The target is the bacterial DNA damage-inducible protein YebG.

Target sequence: MAVEVKYVVVRNGEEKMTFASKKEADAYDKMLDLADNLGEWLQQAPLALDEEQRDTLSFFLAEHKEMLTHILRGGAPQQADAKAAKPKGEKKAAAKAEGASEKQAA

Starting minibinder sequence: NNSSGEILSVTFSLEIIIERKKDSVIYTFRLTAEYLEKGKKRPRRVVATEEVEGPRELTEKEMNITIASLKRALEENEGFDLKNAPIPVKYTEQ

This is the structural model for those sequences.
């Protein structure tokens, strides 16, 4: 059987994410670095966040860096397809069902 | 400074997981390199794995061939020098 090589990102001594390429693992590591930086910066925010809340928010912002960047450039937050409109292939079939009637939240 | 590529430290470990069945024995070899690159906050693990199933236990020669293949895979992917590296071995029976 062939040898398989995988790249594992470890957090707090536990294997968290496994990738087939170093490039993917490096990208995830950079996301974690971004989360760390955001968490340190958020300590300056005029908000009473405990450590758990700050970590959760920091990770969310880092994980959604593309949306954050879009907003910083003046874009509207709901334009991302991550939730409502499903324009991609895996969701194309379902796009009709959610159609018009939902609150449009949309 | 966020330069990458330089390895500040690396350690290796080999786990050999053995599952004995009625008519076969399955070996899973897992060679792990854990390393820290300059400028990185967290060490990374690179794991080379190979599974070998046969009618009986592997000979020492067969095991060494498999281990050499794992070492070569890590050397080719990351450039580690495993010739003189200590590699603790752990056996796990399932």
């Amino acid at each position: 059987m062939a040898v398989e090589v995988k790249y594992v990102v470890v957090r707090n001594g536990e294997e968290k994410m496994t990738f087939a390429s170093k490039k993917e693992a490096d990208a995830y590591d950079k996301m974690l670095d971004l989360a760390d930086n955001l968490g340190e910066w958020l300590q300056q925010a005029p908000l009473a966040l405990d450590e758990e809340q700050r970590d959760t928010l920091s990770f969310f912002l880092a994980e959604h860096k593309e949306m954050l960047t879009h907003i910083l450039r003046g874009g509207a937050p709901q334009q991302a397809d991550a939730k409502a409109a499903k324009p991609k292939g895996e969701k194309k079939a379902a796009a009709k069902a959610e159609g018009a009637s939902e609150k449009q939240a949309a | 400074n966020n330069s990458s590529g330089e390895i500040l430290s690396v350690t290796f470990s080999l786990e050999i997981i053995i599952e004995r069945k009625k008519d076969s024995v399955i070996y899973t070899f897992r060679l792990t390199a854990e390393y820290l690159e300059k400028g990185k906050k967290r060490p990374r693990r690179v794991v080379a794995t190979e599974e070998v199933e046969g009618p009986r236990e592997l000979t020492e020669k067969e095991m060494n061939i498999t281990i050499a293949s794992l070492k070569r895979a890590l050397e080719e992917n990351e450039g580690f020098d495993l010739k003189n590296a200590p590699i603790p071995v752990k056996y796990t029976e399932q």

All structures and binding effects described here are computed predictions, not measurements.

## Mutant 1

Problem: The starting binder is the first baseline. What does p.Glu78Gln, in its helix 1, do?

Solution: Binding is predicted to stay about the same. Like glutamate, glutamine hydrogen-bonds to target Tyr7 and rests against it, so this contact apparently needs no negative charge.

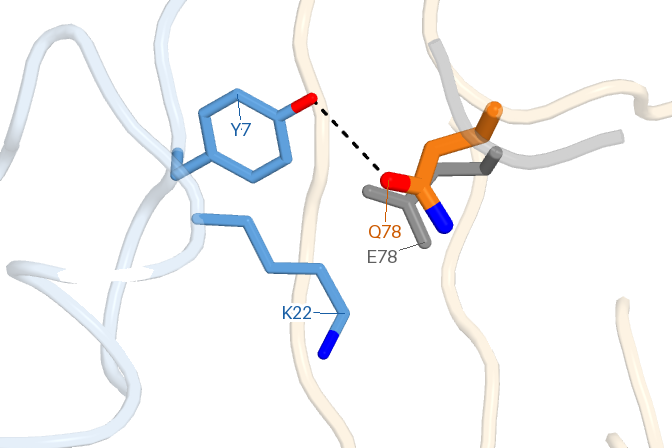
The p.Glu78Gln site with target Tyr7 and Lys22; in close-ups, old side chains are gray, new ones orange and target residues blue. Only one of the repeated predictions is pictured each time, with dashes for its possible hydrogen bonds; the text goes by what most predictions agree on, which may be fewer bonds.

## Mutant 2

Problem: How does the binder fare with p.Arg42Ser in a loop and p.Arg44Val in strand 3?

Solution: The prediction is essentially unchanged. Binder Arg42 formed salt bridges with target Asp29, Asp33 and Asp36, and Arg44 with Asp26 and Asp29. Serine instead hydrogen-bonds to target Arg11, while valine only grazes target Tyr7 and Val8. A new bridge from binder Lys40 to target Asp29 may partly compensate.

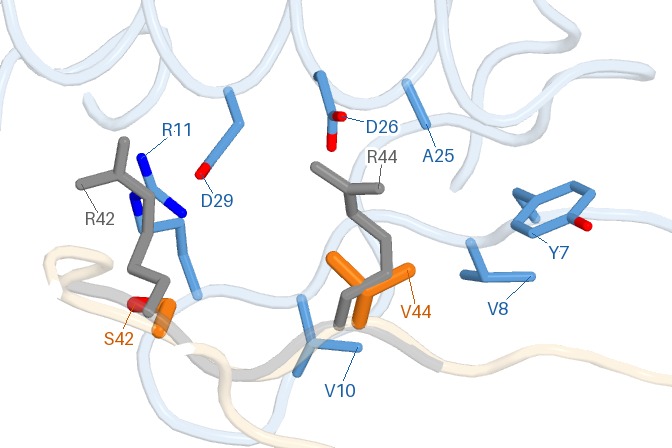
The p.Arg42Ser and p.Arg44Val sites with target Tyr7, Val8, Arg11, Asp26 and Asp29.

## Mutant 3

Problem: What follows from p.Arg30Asn in binder strand 2?

Solution: Predicted binding holds level. The arginine's salt bridge to target Glu15 disappears, and asparagine finds no stable partner. Binder Glu37 also loses its bridge to target Lys22, suggesting that neither pairing is essential here.

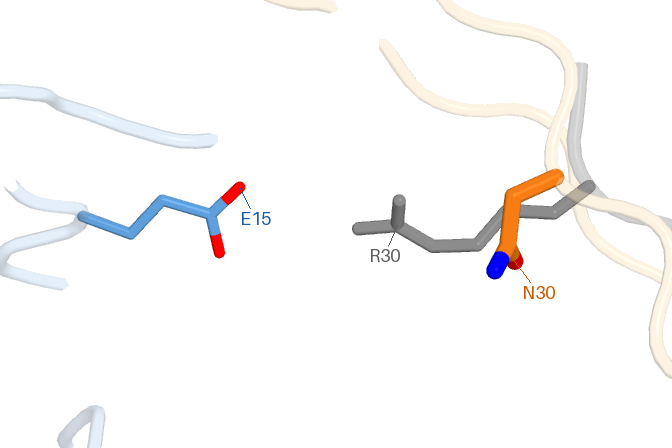
The p.Arg30Asn site with target Glu15.

## Mutant 4

Problem: What happens when p.Glu37Gln in strand 2 accompanies p.Arg42Leu in the loop?

Solution: The pair is predicted to weaken binding greatly. Binder Glu37 paired with target Lys22, and Arg42 with the aspartates of a target helix. Neither replacement can form salt bridges, but the mutant cannot be placed reliably on the target, so its contacts and the responsible mutation are unknown.

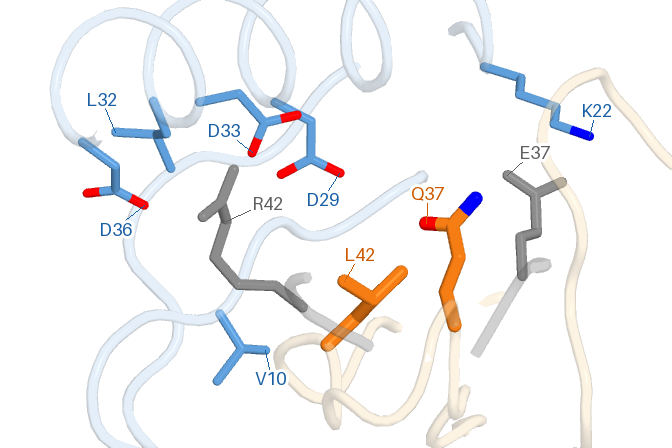
The p.Glu37Gln and p.Arg42Leu mutant laid onto the baseline pose, with target Lys22, Asp29, Asp33 and Asp36.

## Mutant 5

Problem: How do p.Arg44Lys and p.Ala48Thr, both in strand 3, affect the binder?

Solution: This mutant comes out behind in the prediction. Binder Arg44 lay against target Ala25 and bridged Asp26 and Asp29; lysine bridges only Asp26 and merely touches Asp29. Threonine meets target Val5 more closely than alanine did. Elsewhere, binder Lys40 gains salt bridges while Arg30 and Glu37 lose theirs. Lysine may fit this spot less well, but neither mutation is tested alone.

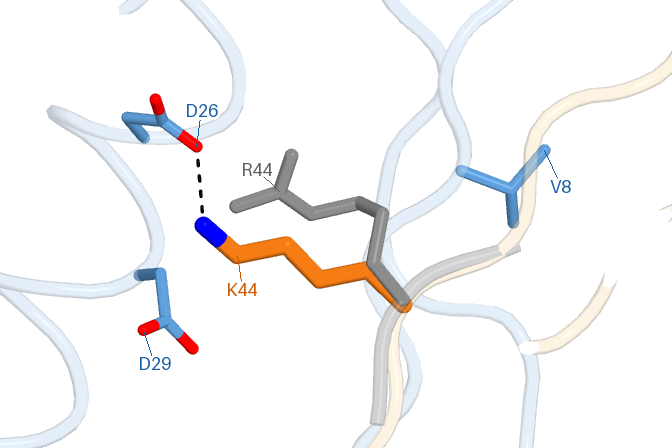
The p.Arg44Lys site with target Val8, Asp26 and Asp29, the old binder laid onto the new pose.

## Mutant 6

Problem: What is the effect of p.Glu51Ile in strand 3?

Solution: Predicted binding hardly moves. Both side chains only brush target Met1, so the added hydrophobic surface probably has little to bury against.

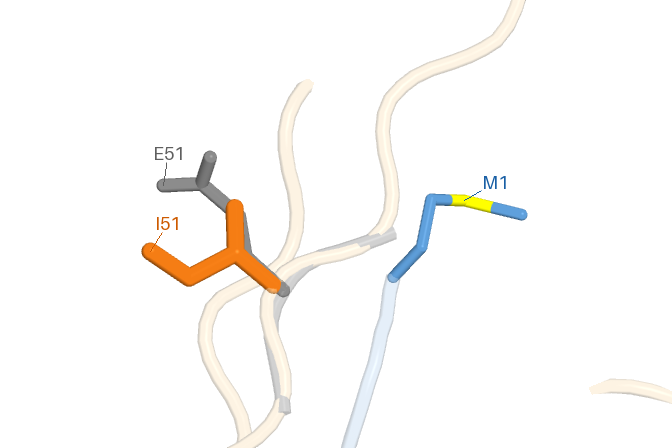
The p.Glu51Ile site with target Met1.

## Mutant 7

Problem: How does p.Val47Glu in strand 3 turn out?

Solution: It ties with the baseline in the prediction. The backbone hydrogen bond to target Lys6 survives, plausibly because strand pairing depends on main-chain atoms. Glutamate adds contact with target Val8, while binder Arg30 and Arg45 lose their bridges to target Glu15.

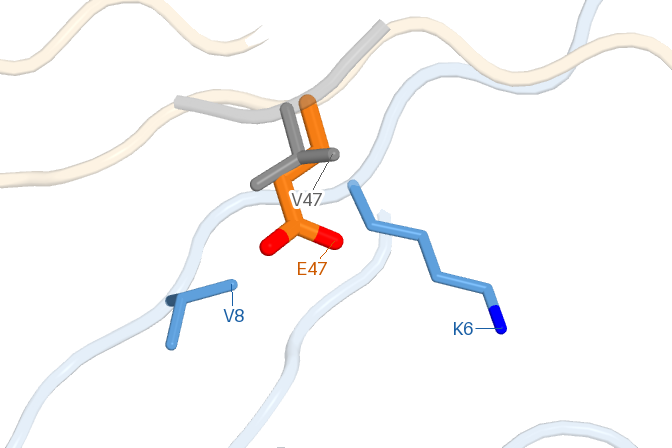
The p.Val47Glu site with target Lys6 and Val8.

## Mutant 8

Problem: What do the strand 3 charge reversals p.Glu50Lys and p.Glu51Arg do?

Solution: No real change in binding is predicted. Binder Lys50 lies against target Met1 and Val3 as glutamate did, and Arg51 moves closer to Met1. These uncharged target side chains seem to accept either charge beside them.

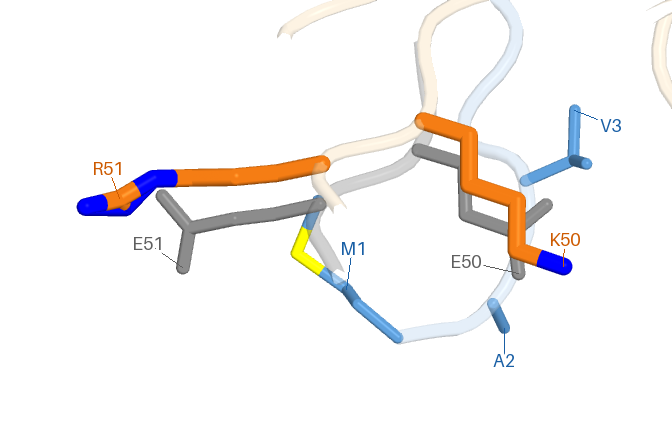
The p.Glu50Lys and p.Glu51Arg sites with target Met1, Ala2 and Val3.

## Mutant 9

Problem: What comes of p.Ser69Leu in helix 1?

Solution: The prediction stays much as it was. Leucine, though larger, only skims target Val3 as serine did, suggesting a position at the rim of the interface.

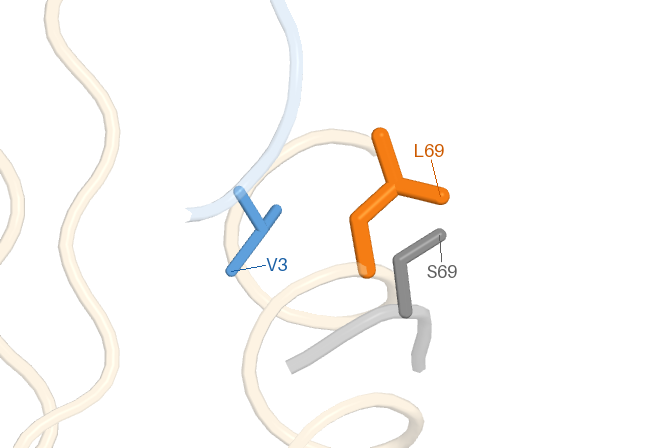
The p.Ser69Leu site with target Val3.

## Mutant 10

Problem: How does the binder respond to p.Arg45Leu in strand 3 with p.Glu78Asn in helix 1?

Solution: The pair is predicted to strengthen binding and becomes the baseline. Binder Leu45 gives up arginine's salt bridge to target Glu15, keeps the backbone hydrogen bond to Val8, and nestles against Val8 as well as Val10. Asn78 preserves both the hydrogen bond and the packing with target Tyr7, and binder Arg44 gains contact with target Val9. Leucine plausibly suits the hydrophobic valines, though the credit cannot be divided between the mutations.

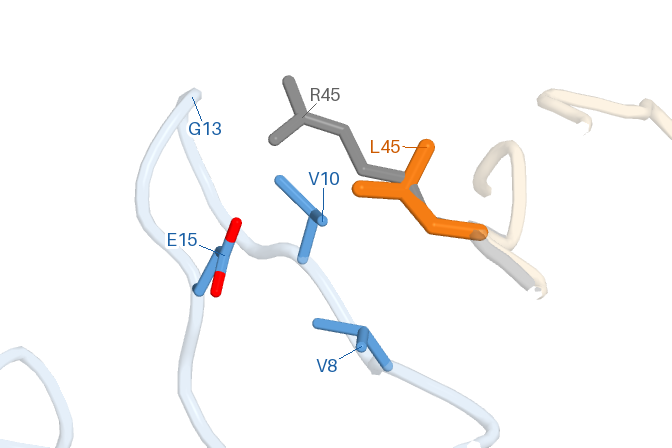
The p.Arg45Leu site with target Val8, Val10, Gly13 and Glu15.

## Mutant 11

Problem: With Leu45 and Asn78 in the binder, what does p.Arg42His do in the loop?

Solution: It is predicted to improve binding and joins the baseline. Arginine touched target Leu32, hydrogen-bonded to the Asp29 backbone, and bridged Asp29, Asp33 and Asp36. Histidine abandons all of these and leans against target Arg11. Its compact ring may sit well there, but the contacts alone do not explain the gain.

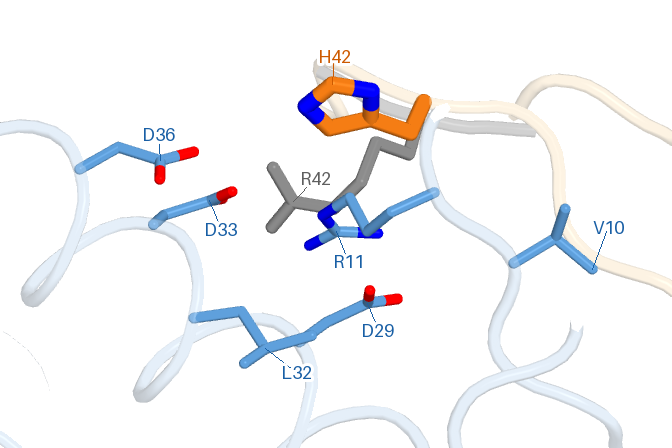
The p.Arg42His site with target Arg11, Asp29, Leu32, Asp33 and Asp36.

## Mutant 12

Problem: What results from p.Arg44Lys together with p.Glu50Arg in strand 3?

Solution: The mutant falls far behind in the prediction. In the baseline, binder Arg44 touches target Val9 and Ala25 and bridges Asp26 and Asp29, while Glu50 lies against target Met1 and Val3. No trustworthy arrangement emerges for the mutant. Mutant 8 tolerated a positive charge at position 50 and mutant 5 also carried Lys44, so suspicion falls on the lysine, without proof.

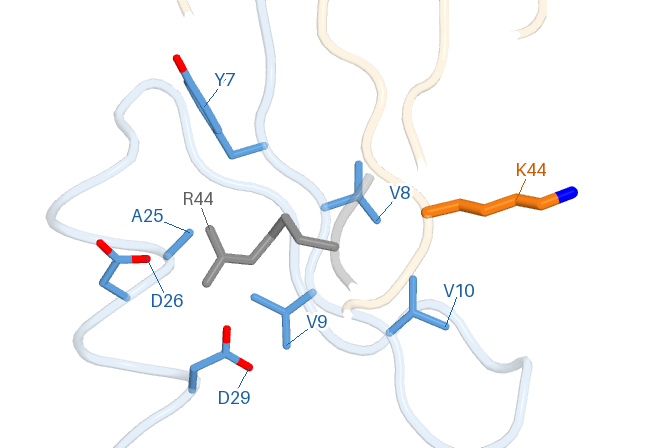
The p.Arg44Lys site, the mutant laid onto the baseline pose, with target Val9, Ala25, Asp26 and Asp29.

## Mutant 13

Problem: How does p.Asn78Tyr in helix 1 compare with the baseline?

Solution: It is predicted to impair binding. Tyrosine retains the hydrogen bond and packing with target Tyr7 and also reaches Val5, so no lost contact explains the decline. Since glutamate, glutamine and asparagine are all accommodated, the ring may simply be too bulky.

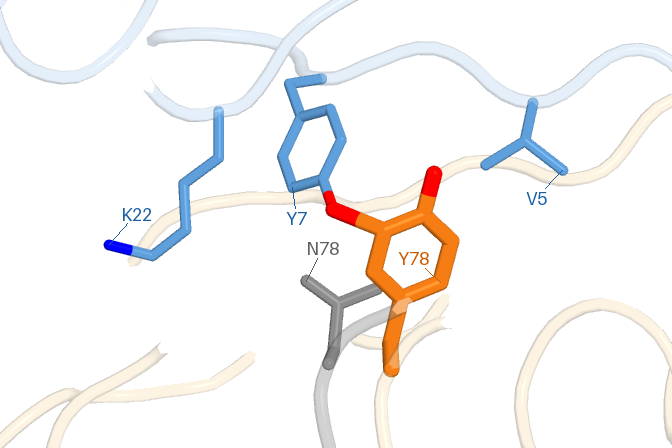
The p.Asn78Tyr site with target Val5, Tyr7 and Lys22.

## Mutant 14

Problem: What do p.Arg44Tyr and p.Ala48Ile do in strand 3?

Solution: Together they are predicted to weaken binding sharply. Binder Tyr44 touches target Lys22, Asp26 and Asp29 and hydrogen-bonds to Asp26, but arginine's salt bridges and its contacts with Val9 and Ala25 are gone. Ile48 presses against target Val5, which alanine only brushed. The binder's N-terminus now meets the target, and its Asn78 stops packing against target Tyr7. The bulkier pair may shift the fit; lost charge alone seems insufficient, since mutant 2 tolerated Val44.

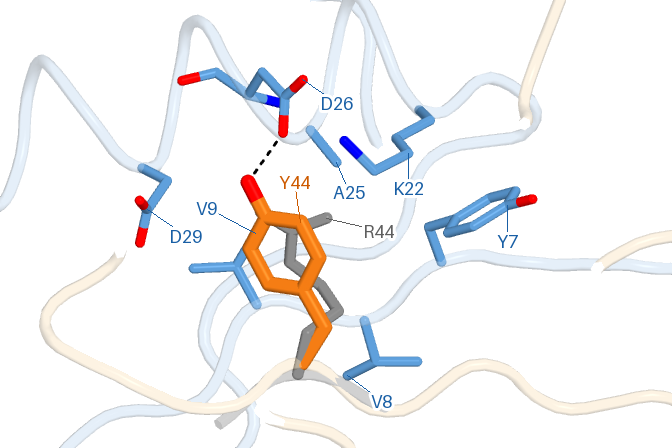
The p.Arg44Tyr site with target Val9, Lys22, Ala25, Asp26 and Asp29.

## Mutant 15

Problem: What is the outcome of p.Glu37Arg in strand 2?

Solution: Predicted binding is much weaker. Glutamate paired with target Lys22 but sat near the like-charged Asp26. Arginine bridges target Asp26 and Asp29, while binder Lys40 switches from Asp26 to Asp33. Arg37 may crowd a patch already served by binder Lys40 and Arg44. Losing the Lys22 bridge is probably not the whole story, as mutant 3 lost it without penalty.

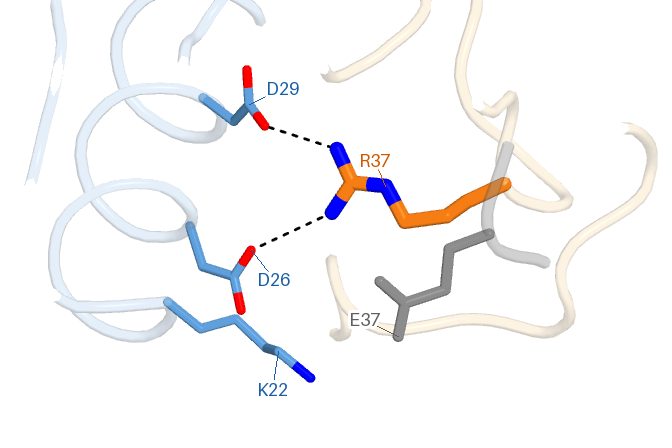
The p.Glu37Arg site with target Lys22, Asp26 and Asp29.

## Mutant 16

Problem: What does p.Ser69Thr do in helix 1?

Solution: Binding is predicted to remain similar. Threonine, like serine and leucine, makes only glancing contact with target Val3, again pointing to a peripheral position.

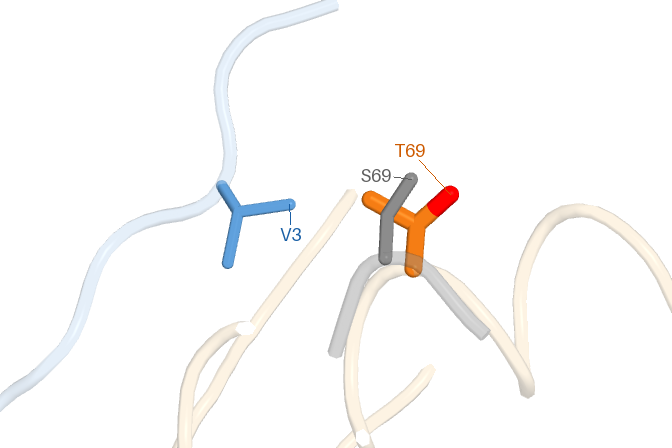
The p.Ser69Thr site with target Val3.

## Mutant 17

Problem: How does the binder fare with p.Tyr35Phe in strand 2 and p.His42Ala in the loop?

Solution: It comes out far behind in the prediction. Binder Tyr35 lightly touched target Tyr7 and Lys22, whereas phenylalanine has no lasting contact. Alanine only grazes target Arg11, where histidine rested, and binder Arg44 loses touch with target Val9. The missing hydroxyl, the missing histidine ring or both could be responsible.

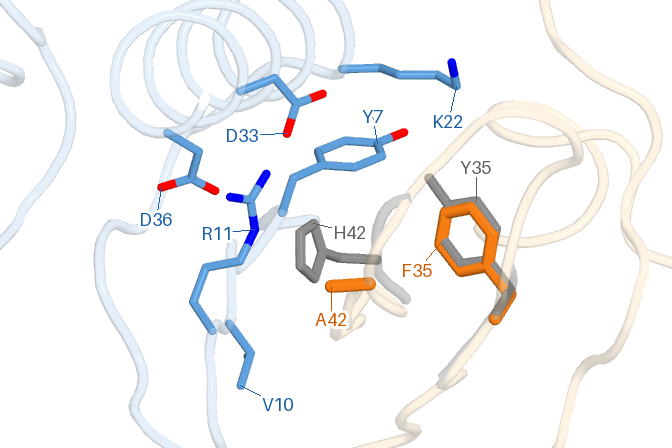
The p.Tyr35Phe and p.His42Ala sites with target Tyr7, Val10, Arg11 and Lys22.

## The overall best design

Mutant 11 is the best design, carrying p.Arg42His, p.Arg45Leu and p.Glu78Asn. It is predicted to bind far better than the starting binder, with a confidently modelled interface.

Final sequence: NNSSGEILSVTFSLEIIIERKKDSVIYTFRLTAEYLEKGKKHPRLVVATEEVEGPRELTEKEMNITIASLKRALEENNGFDLKNAPIPVKYTEQ

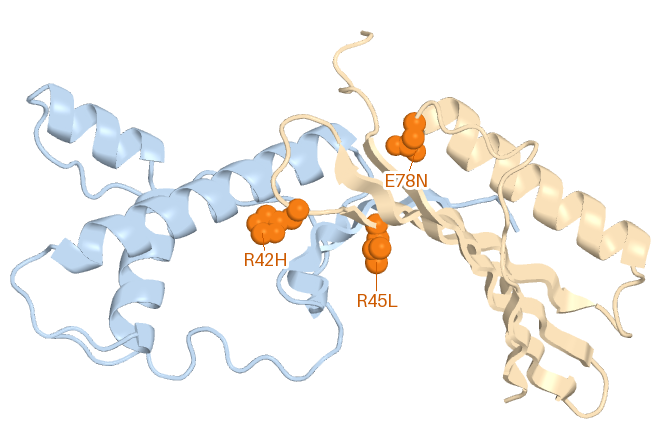
The final complex, with the target pale blue, the binder pale orange and side chains that differ from the start as orange spheres.

## What YebG wants from a binder

The predictions favor a binder strand paired with the target's N-terminal strand, with backbone hydrogen bonds from binder positions 45, 47, 49 and 51 to target Val8, Lys6, Glu4 and Met1. Hydrophobic side chains support this pairing: binder Leu45 against target Val8 and Val10, binder Val46 against target Tyr7, and binder Leu70 against target Val3. Binder position 78 does best with a modest polar residue that hydrogen-bonds to target Tyr7; asparagine was adopted together with Leu45.

Beside the target helix, the favored arrangement has binder Glu37 facing target Lys22, binder Lys40 meeting target Asp26, and binder Arg44 spanning target Asp26 and Asp29. At binder position 42, histidine against target Arg11 outperforms an arginine rich in salt bridges. Binder positions 30, 47, 51 and 69 tolerate the side chains tried.

The predictions argue against arginine at binder position 37 and tyrosine at 78. Less certainly, because these appear only in paired mutations, they disfavor lysine or tyrosine at 44, larger residues at 48, leucine or alanine at 42, glutamine at 37 and phenylalanine at 35. Extra salt bridges or bulk do not by themselves improve predicted binding.